# Tuning an antibody Fv against a peptidoglycan ligase

The target was UDP-N-acetylmuramoylalanine--D-glutamate ligase from Alicyclobacillus, possibly just one domain of it.

Target sequence: MESIKKLEVCISNLEVGTQMVWDRIGELFPDIRLIRWGCLGYCHRCIHVPYVLLNDTEYIEAQTVEELLEKVIDRIEKGSVHE

Starting Fv, numbered sequentially along each chain: VH: QVQLQQSGADLVRPGASVKLSCTASGFTTNTRAMHWVKQRPEQGLEWIGRIYRAVGMIKYAPKFQDKATLTADTSSNTAYLQLSSLTSEDTAVYYCGRGLALLSWGQGTTLTVSS VL: DIVMTQSQKLMSTSVGDRVSITCKASQIVDDDLAWYQQKPGQSPKPLIYLASNRHTGVPDRFTGSGSGTDFTLTINNVQSDDLADYFCLQHNSTPYTFGAGTKLELK

Here is the predicted structure of the unmutated complex.
């Protein structure tokens, strides 16, 4: 499974709660590049659910920010199990 | 290589509490989950819970939610398992494990609960 | 809770044989499946992670396969050192759950 090198968020989605995910991933995985965009192209989801994009292409969403954080941590660890 | 060193065997009376420890050394980041697993000879392996020490996130298996308390000392790379109101059902070997797929395991701590 | 079923509790084999140990999940667990070997008095030793990847130092005669719900650990050319208990773990959903184990012994 591909290792995760960057996590990308939409600025509008930060206010839905993804700021918590941003902060925790920055603490847990300091080598991951955290990038904010004005728009990621997921406008139909951006106002409804917290989500992130990993490595430009991998979309992850959840119903709560806590659930999103757990999914993102799980995905990052799968890409670096030996680390 | 990560090495996980667990505290020594313990013999305790019913009704008491005990606190088991697991210290990581070698590769020393605290960013991976630390897990606890109970093993009894005839009941197999049971996952107790995990802690992400760096951010204080904890999950318990429901079976252990009123029995176990996971804590950590962030300065010493040590995770703790506290077991309360001990009964004979708590007699087991307890392992710590590290990481998503538990690719590092401690040597185990034997707990005996006996009158 | 996801139940992990290892239908074979005990398997008898001979050195040089090929054996397959199965693990079935009650729900889809994707590839979030690990295999461990355990000998008496020892801690579990990781063999396979994420269904099919060998852990460092594990001989290539150990192979993991499957995804979703049905998983297999295959041991080719069984050696006497391979006689142990084998069990799976799903880590897709909490609580994480183990199979009950399969003991491999000599005929």
């Amino acid at each position: 499974m591909e290792s995760i090198k960057k996590l990308e968020v939409c600025i509008s989605n930060l206010e839905v709660g993804t700021q918590m995910v941003w902060d925790r991933i920055g603490e847990l995985f300091p080598d991951i590049r955290l990038i904010r965009w004005g728009c990621l192209g997921y406008c139909h989801r951006c106002i409804h659910v917290p989500y992130v994009l990993l490595n430009d292409t991998e979309y992850i969403e959840a119903q709560t920010v806590e659930e999103l954080l757990e999914k993102v941590i799980d995905r990052i660890e799968k890409g670096s199990v030996h680390e | 290589q990560v090495q996980l060193q667990q505290s020594g065997a313990d013999l305790v009376r019913p009704g008491a509490s005990v606190k088991l420890s697991c210290t990581a050394s070698g590769f020393t980041t605290n960013t991976r989950a630390m897990h606890w697993v109970k093993q009894r000879p005839e009941q197999g392996l049971e996952w107790i819970g995990r802690i992400y020490r760096a951010v204080g996130m904890i999950k318990y298996a429901p079976k252990f939610q009123d029995k176990a308390t996971l804590t950590a000392d962030t300065s010493s790379n040590t995770a703790y398992l506290q077991l309360s109101s001990l009964t004979s059902e708590d007699t087991a070997v307890y392992y710590c494990g590290r990481g998503l797929a538990l690719l590092s395991w401690g040597q185990g701590t034997t707990l005996t609960v006996s009158s | 809770d996801i139940v992990m079923t290892q239908s074979q509790k005990l398997m008898s084999t001979s050195v040089g044989d090929r054996v397959s140990i199965t693990c079935k999940a009650s729900q889809i667990v994707d590839d979030d499946l690990a295999w461990y070997q355990q000998k008496p008095g020892q801690s579990p030793k990781p063999l396979i992670y994420l269904a099919s990847n060998r852990h460092t130092g594990v001989p290539d005669r150990f192979t993991g396969s499957g995804s979703g719900t049905d998983f297999t650990l295959t041991i080719n050319n069984v050696q006497s050192d391979d006689l142990a208990d084998y069990f799976c773990l799903q880590h897709n959903s909490t609580p994480y759950t183990f199979g009950a184990g399969t003991k491999l012994e000599l005929k």

All structures and effects on binding described here came from prediction, and none was measured.

## The CDR loops against the target's helices and tail

The first mutant changed V to Y at position 55 of VH and Y to I at position 49 of VL. In CDR-H2, V55 had rested against target R24, E27 and L28, while the framework residue Y49 lay on target V81 and H82 and hydrogen-bonded to the histidine. Predicted binding was much weaker. The complex could not be placed reliably, so the new contacts were unknown. Tyrosine may have been too large for the valine's spot, and isoleucine could not supply the hydrogen bond.

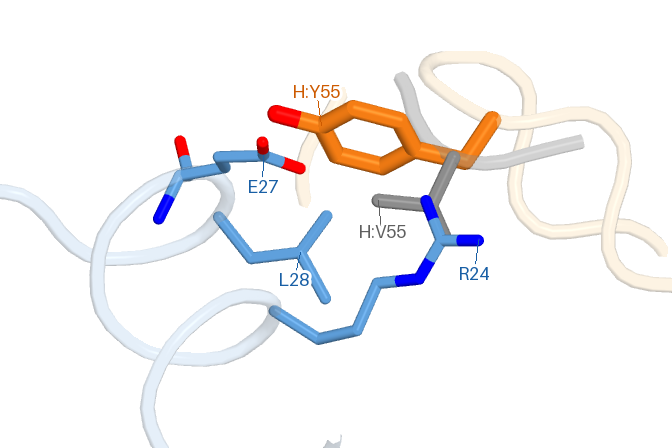
VH V to Y at position 55 near target R24, E27 and L28, with the old side chain gray, the new one orange and target residues blue. Here and below, any dashes link polar atoms that lie close in one sampled model; only those that persist from model to model count as bonds in the text.

Next came three VH changes: R to H at position 32, R to Q at position 50 and M to V at position 57. R32, in CDR-H1, had hydrogen-bonded to S80 and E83 in the target's C-terminal tail. In CDR-H2, R50 had grazed target E70 and M57 had touched target L69. The calculation strongly disfavored this mutant and gave no dependable structure. Replacing both arginines removed positive charge facing an acidic surface, a plausible cost.

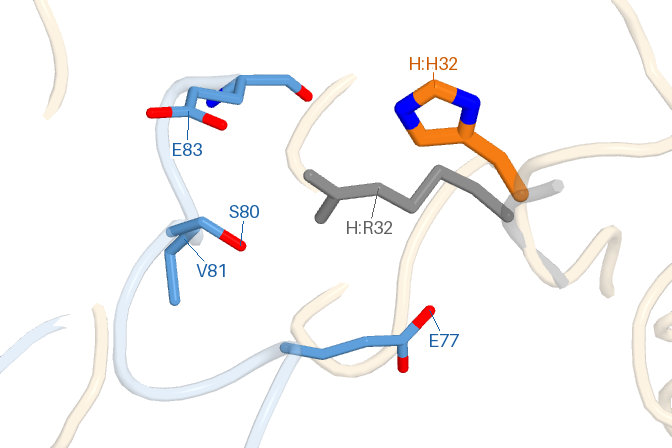
VH R to H at position 32, overlaid on the earlier design's pose, with target E77, S80, V81 and E83.

Another mutant combined L to A at position 100 of VH with two VL changes, Y to D at position 49 and T to S at position 56. L100, in CDR-H3, had leaned on target E77 and K78, Y49 had held target V81 and H82, and T56 had only brushed that histidine. Predicted binding weakened, and the binding mode was uncertain. Alanine and aspartate both offered less nonpolar surface, which probably left the target less well covered.

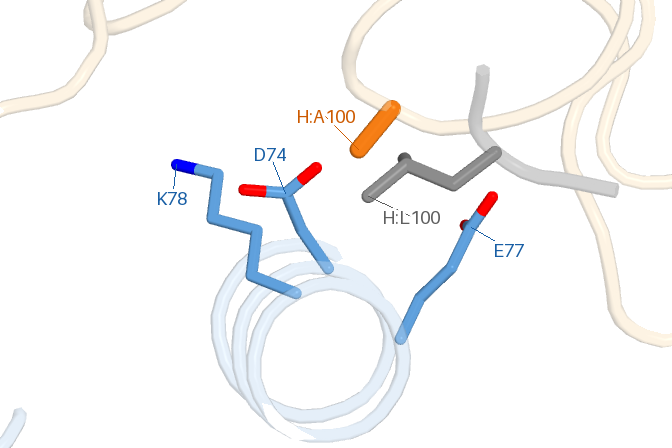
VH L to A at position 100, beside target D74, E77 and K78.

VH was then changed from Y to F at position 52, V to L at position 55 and L to N at position 100. Y52 had lain against target I73 and hydrogen-bonded to target E77. V55 had met target R24, E27 and L28, and L100 target E77 and K78. This combination was heavily disfavored by the calculation, with no trustworthy model of the complex. Losing the tyrosine hydroxyl could have mattered, as could putting a polar amide where leucine had packed.

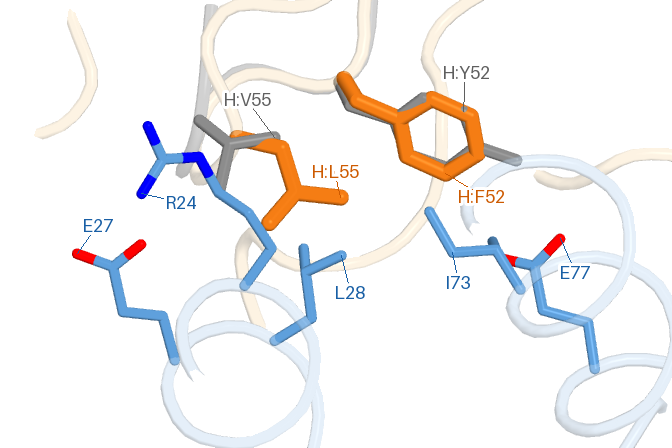
VH V to L at position 55 and Y to F at position 52, overlaid on the earlier design's pose, with target R24, E27, L28, I73 and E77.

The residues around target V81 were varied together: L to N at position 103 of VH and, in VL, Y to R at position 49 and L to I at position 50. All three had touched that valine, with Y49 also reaching target H82 and L50 target K78. Predicted binding fell sharply, and the Fv found no clear placement. Asparagine and arginine likely made poor neighbors for a nonpolar valine.

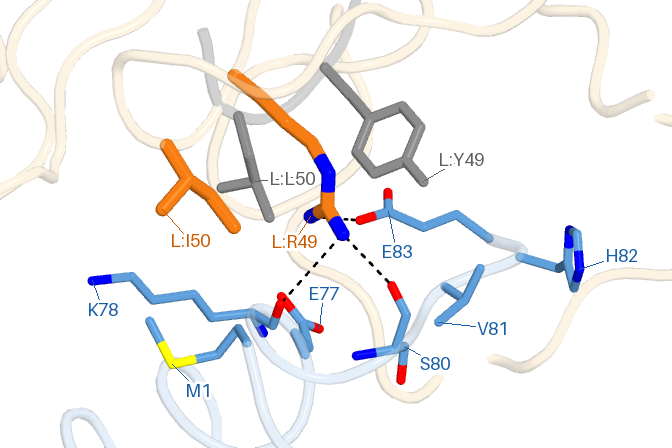
VL Y to R at position 49 and L to I at position 50, with target M1, E77, K78 and S80 through E83.

One mutant paired R to K at position 50 of VH with L to I at position 50 of VL. The arginine had made only glancing contact with target E70, and the leucine, in CDR-L2, had covered target K78 and V81. The calculation strongly favored the pair, and this mutant became the current lead.

VH K50 formed salt bridges with target E70 and D74, and VL I50 kept the contact with target K78. Nearby, VH R32 gained a salt bridge to target E77 and VH T31 reached target F29, although VH Y52 lost its hydrogen bond to E77. Target E70 and D74 lay one helical turn apart, and lysine apparently fitted between them better than arginine. Neither change was tested alone, so the credit stayed shared.

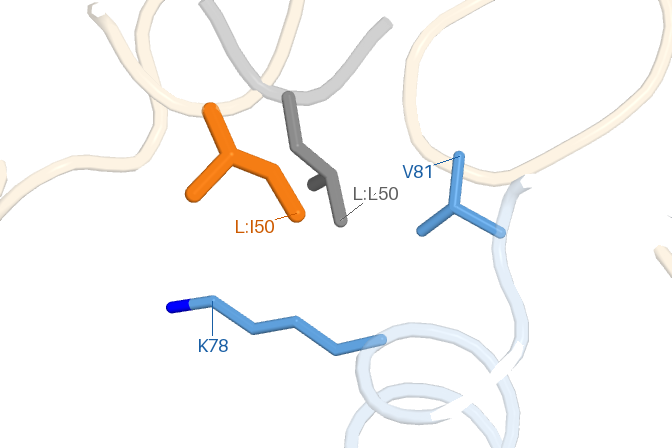
VL L to I at position 50, next to target K78 and V81.

## CDR-H1 and its neighbors

The current lead was changed in VH from R to Y at position 32 and Y to F at position 52. R32 had paired with target E77 and hydrogen-bonded to the backbone of target S80, V81 and E83. Y52 now lay on target E70 and I73, with a hydrogen bond to target D74. Predicted binding was far weaker, and no convincing complex emerged. Tyrosine could not reproduce arginine's charge or spread of hydrogen-bond donors, and phenylalanine had nothing polar to offer the aspartate.

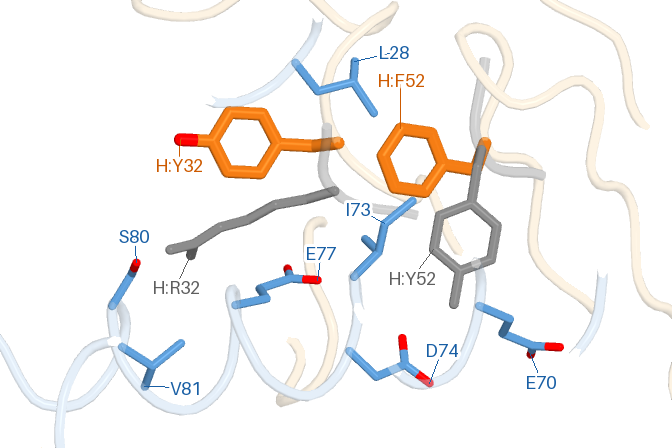
VH R to Y at position 32 and Y to F at position 52, with target L28, E70, I73, D74, E77, S80 and V81.

The following mutant carried T to D at position 31, R to K at position 32 and M to L at position 57, all in VH. T31 had sat against target L28 and F29, R32 had linked target E77 to the tail, and M57 now lay along target E66 and E70. The calculation disfavored it. L57 kept the methionine's contacts, but D31 touched only F29, and K32 retained the E77 salt bridge without the backbone hydrogen bonds. This suggested that position 32 needed arginine's broad guanidinium group as well as its charge.

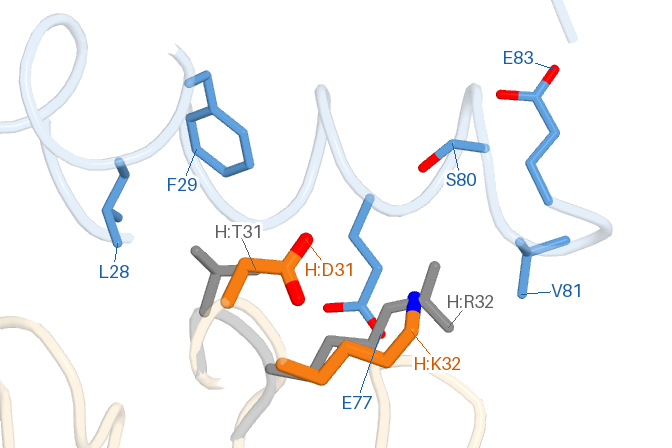
VH R to K at position 32 and T to D at position 31, with target L28, F29, E77, S80, V81 and E83.

In VH, T to L at position 31 was then joined with L to K at position 103. The threonine had contacted target L28 and F29, and the leucine target V81. Much weaker binding was predicted. L31 retained only L28, K103 merely skimmed target V81 and E83, and VH R32 lost its hydrogen bonds to the backbone of target S80 and V81. A larger residue at 31 or a charge beside the valine may have shifted the tail out of register.

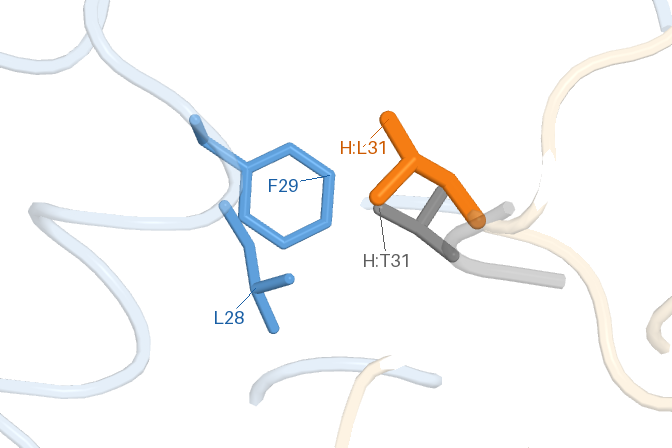
VH T to L at position 31, facing target L28 and F29.

## CDR-H2 and CDR-H3 along the acidic helix

A further mutant changed T to Y at position 29 and K to R at position 50 in VH, along with I to L at position 50 in VL. T29 had no lasting target contact, K50 had bridged target E70 and D74, and I50 had touched target K78. The calculation came out strongly against it. Y29 remained off the target and VL L50 still met K78, but VH R50 paired only with D74, and VH Y52 lost its contacts with E70 and D74. This fitted a preference for lysine at VH position 50, although the other changes could have contributed.

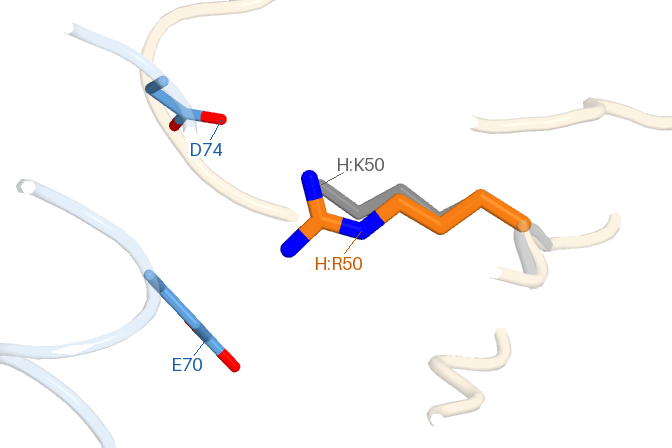
VH K to R at position 50, with the old binder overlaid on the new pose, beside target E70 and D74.

Three more VH changes were made together: Y to R at position 52, M to Y at position 57 and L to I at position 100. Y52 had touched target E70 and I73 and hydrogen-bonded to target D74, and M57 had met target E66 and E70. L100 had lain across target D74, E77 and K78, with a backbone hydrogen bond to E77. Predicted binding was stronger, so this mutant took over as the current lead.

R52 kept the packing and formed salt bridges with target E70 and D74, while Y57 and I100 preserved their predecessors' contacts. VH V2 and R98 engaged target E83, though VH K59 lost its salt bridge to E70. Extra positive charge at the acidic pair was a likely explanation, but no mutant isolated it.

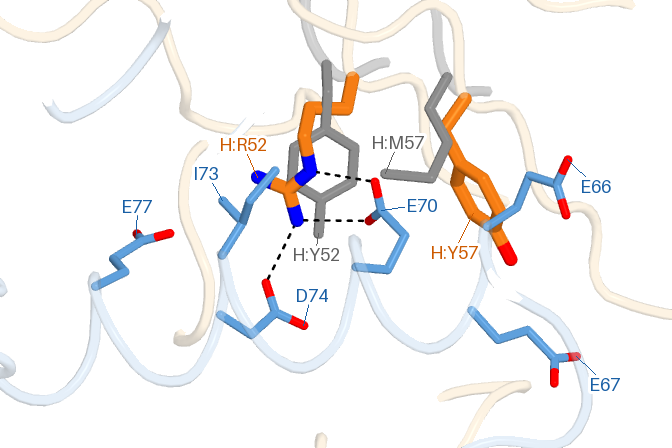
VH Y to R at position 52 and M to Y at position 57, with target E66, E67, E70, I73, D74 and E77.

The current lead then received Y to R at position 57 and I to R at position 100 in VH, plus I to W at position 50 in VL. Y57 had covered target E66 and E70, I100 target D74, E77 and K78, and I50 target K78. Predicted binding dropped steeply. R57 paired with E70 but left E66, and W50 reached target V81 as well as K78. R100 hardly touched D74, and VH R32 lost its salt bridge to E77. Added charge seemingly could not make up for lost packing, and target K78 may have repelled R100.

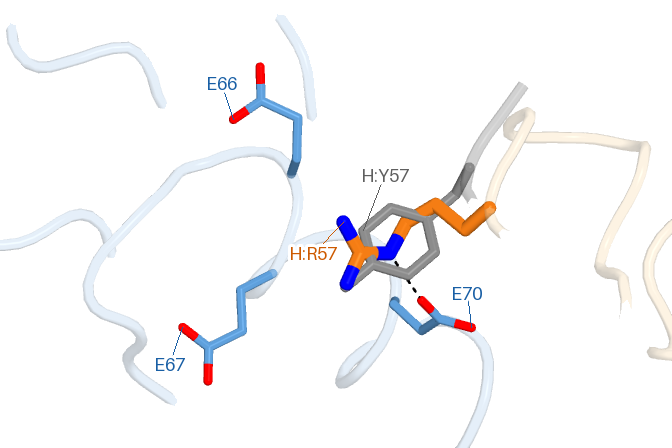
VH Y to R at position 57, near target E66, E67 and E70.

## The heavy chain around target E77 and E83

Changes of T to I at position 29 and R to K at position 32 followed in VH. T29 had just brushed target E83, whereas R32 had formed salt bridges with target E77 and E83 and hydrogen bonds to the backbone of target S80 and V81. This mutant was disfavored by the calculation. I29 made no persistent contact, K32 only rested against E77, and VH T31 slipped off target L28 and F29. Once again, lysine appeared unable to hold the tail.

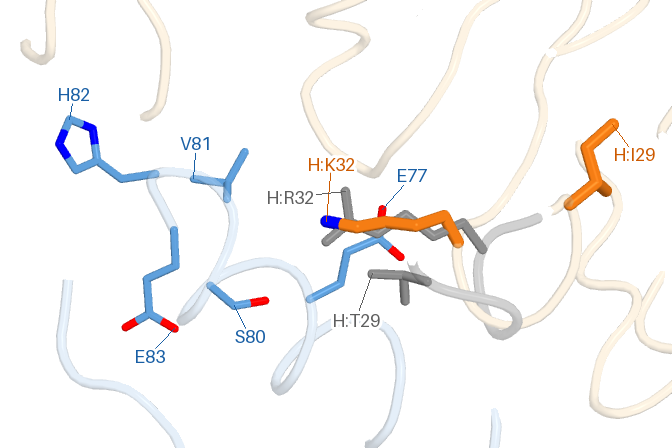
VH R to K at position 32 and T to I at position 29, with target E77 and S80 through E83.

Also tried in VH were T to N at position 31, R to K at position 98 and I to Q at position 100. T31 had touched target L28 and F29, R98 in CDR-H3 had paired with target E83, and I100 had spanned target D74, E77 and K78. The predicted binding was considerably weaker. N31 only grazed L28 and E77, and K98 had no steady partner. Q100 touched D74 and hydrogen-bonded to its backbone, but left E77 and K78. The amides probably fitted these packing sites poorly, and lysine may have fallen short of the tail.

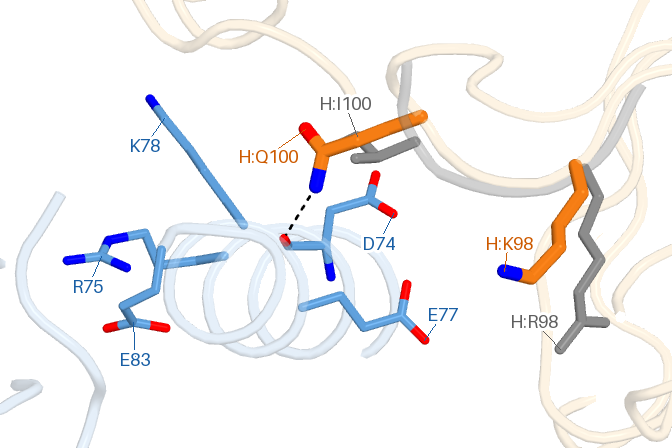
VH I to Q at position 100 and R to K at position 98, with target D74, R75, E77, K78 and E83.

Another VH mutant combined T to H at position 28, R to Y at position 52 and I to G at position 100. T28 had hydrogen-bonded to the backbone of target E83, R52 had paired with target E70 and D74, and I100 had packed from target D74 to K78. The calculation strongly disfavored it and could not settle on a complex. Tyrosine gave up the charge at 52, and glycine removed a packing side chain and perhaps loosened CDR-H3.

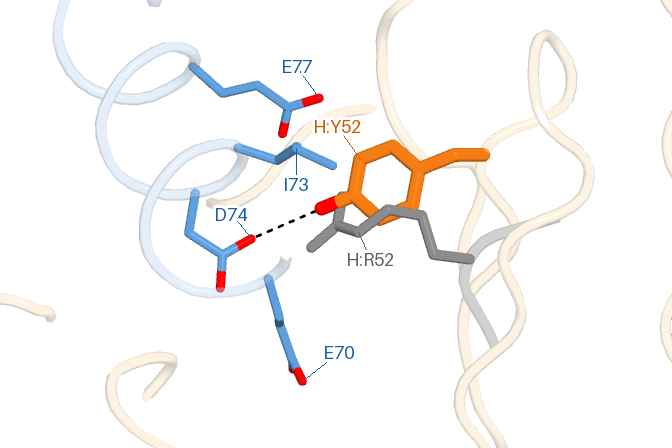
VH R to Y at position 52, with target E70, I73, D74 and E77.

## What the target wanted from a binder

The best design overall carried VH K50, R52, Y57 and I100 together with VL I50. Its predicted binding was far stronger than that of the starting Fv, and its interface was modelled with confidence.

Final Fv: VH: QVQLQQSGADLVRPGASVKLSCTASGFTTNTRAMHWVKQRPEQGLEWIGKIRRAVGYIKYAPKFQDKATLTADTSSNTAYLQLSSLTSEDTAVYYCGRGIALLSWGQGTTLTVSS VL: DIVMTQSQKLMSTSVGDRVSITCKASQIVDDDLAWYQQKPGQSPKPLIYIASNRHTGVPDRFTGSGSGTDFTLTINNVQSDDLADYFCLQHNSTPYTFGAGTKLELK

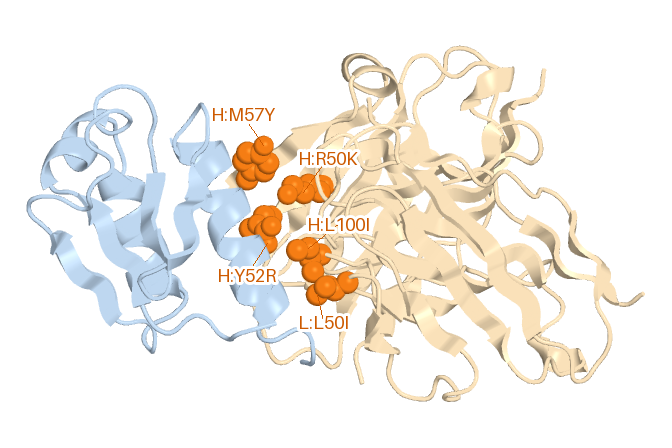
The whole final complex, with the target pale blue, the binder pale orange and side chains that differ from the start as orange spheres.

Most changes were tested in groups, so preferences at single positions remained inferences. The predictions favored well-placed positive charge: VH K50 and R52 against target E70 and D74, VH R32 tying target E77 to the tail, and VH R98 at target E83. Lysine and arginine did not appear interchangeable, with lysine preferred at 50 and arginine at 32 and 98. On the other side, VL D31 and D32 paired with target K78.

Around these charges, the predictions favored close packing. That meant a small threonine at VH 31 for target L28 and F29, tyrosine at VH 57 along target E66 and E70, and branched nonpolar side chains at VH 100 and VL 50 by target K78. VH L103 and VL Y49 covered target V81, with the tyrosine also hydrogen-bonding to target H82.

The calculation disfavored mutants that replaced VH R32 or VL Y49, enlarged VH V55, removed the polar group at VH 52, or put tiny, polar or charged residues at VH 100, or polar or charged ones at VH 103. Even on this acidic surface, it favored positive charge only where the surrounding packing was preserved.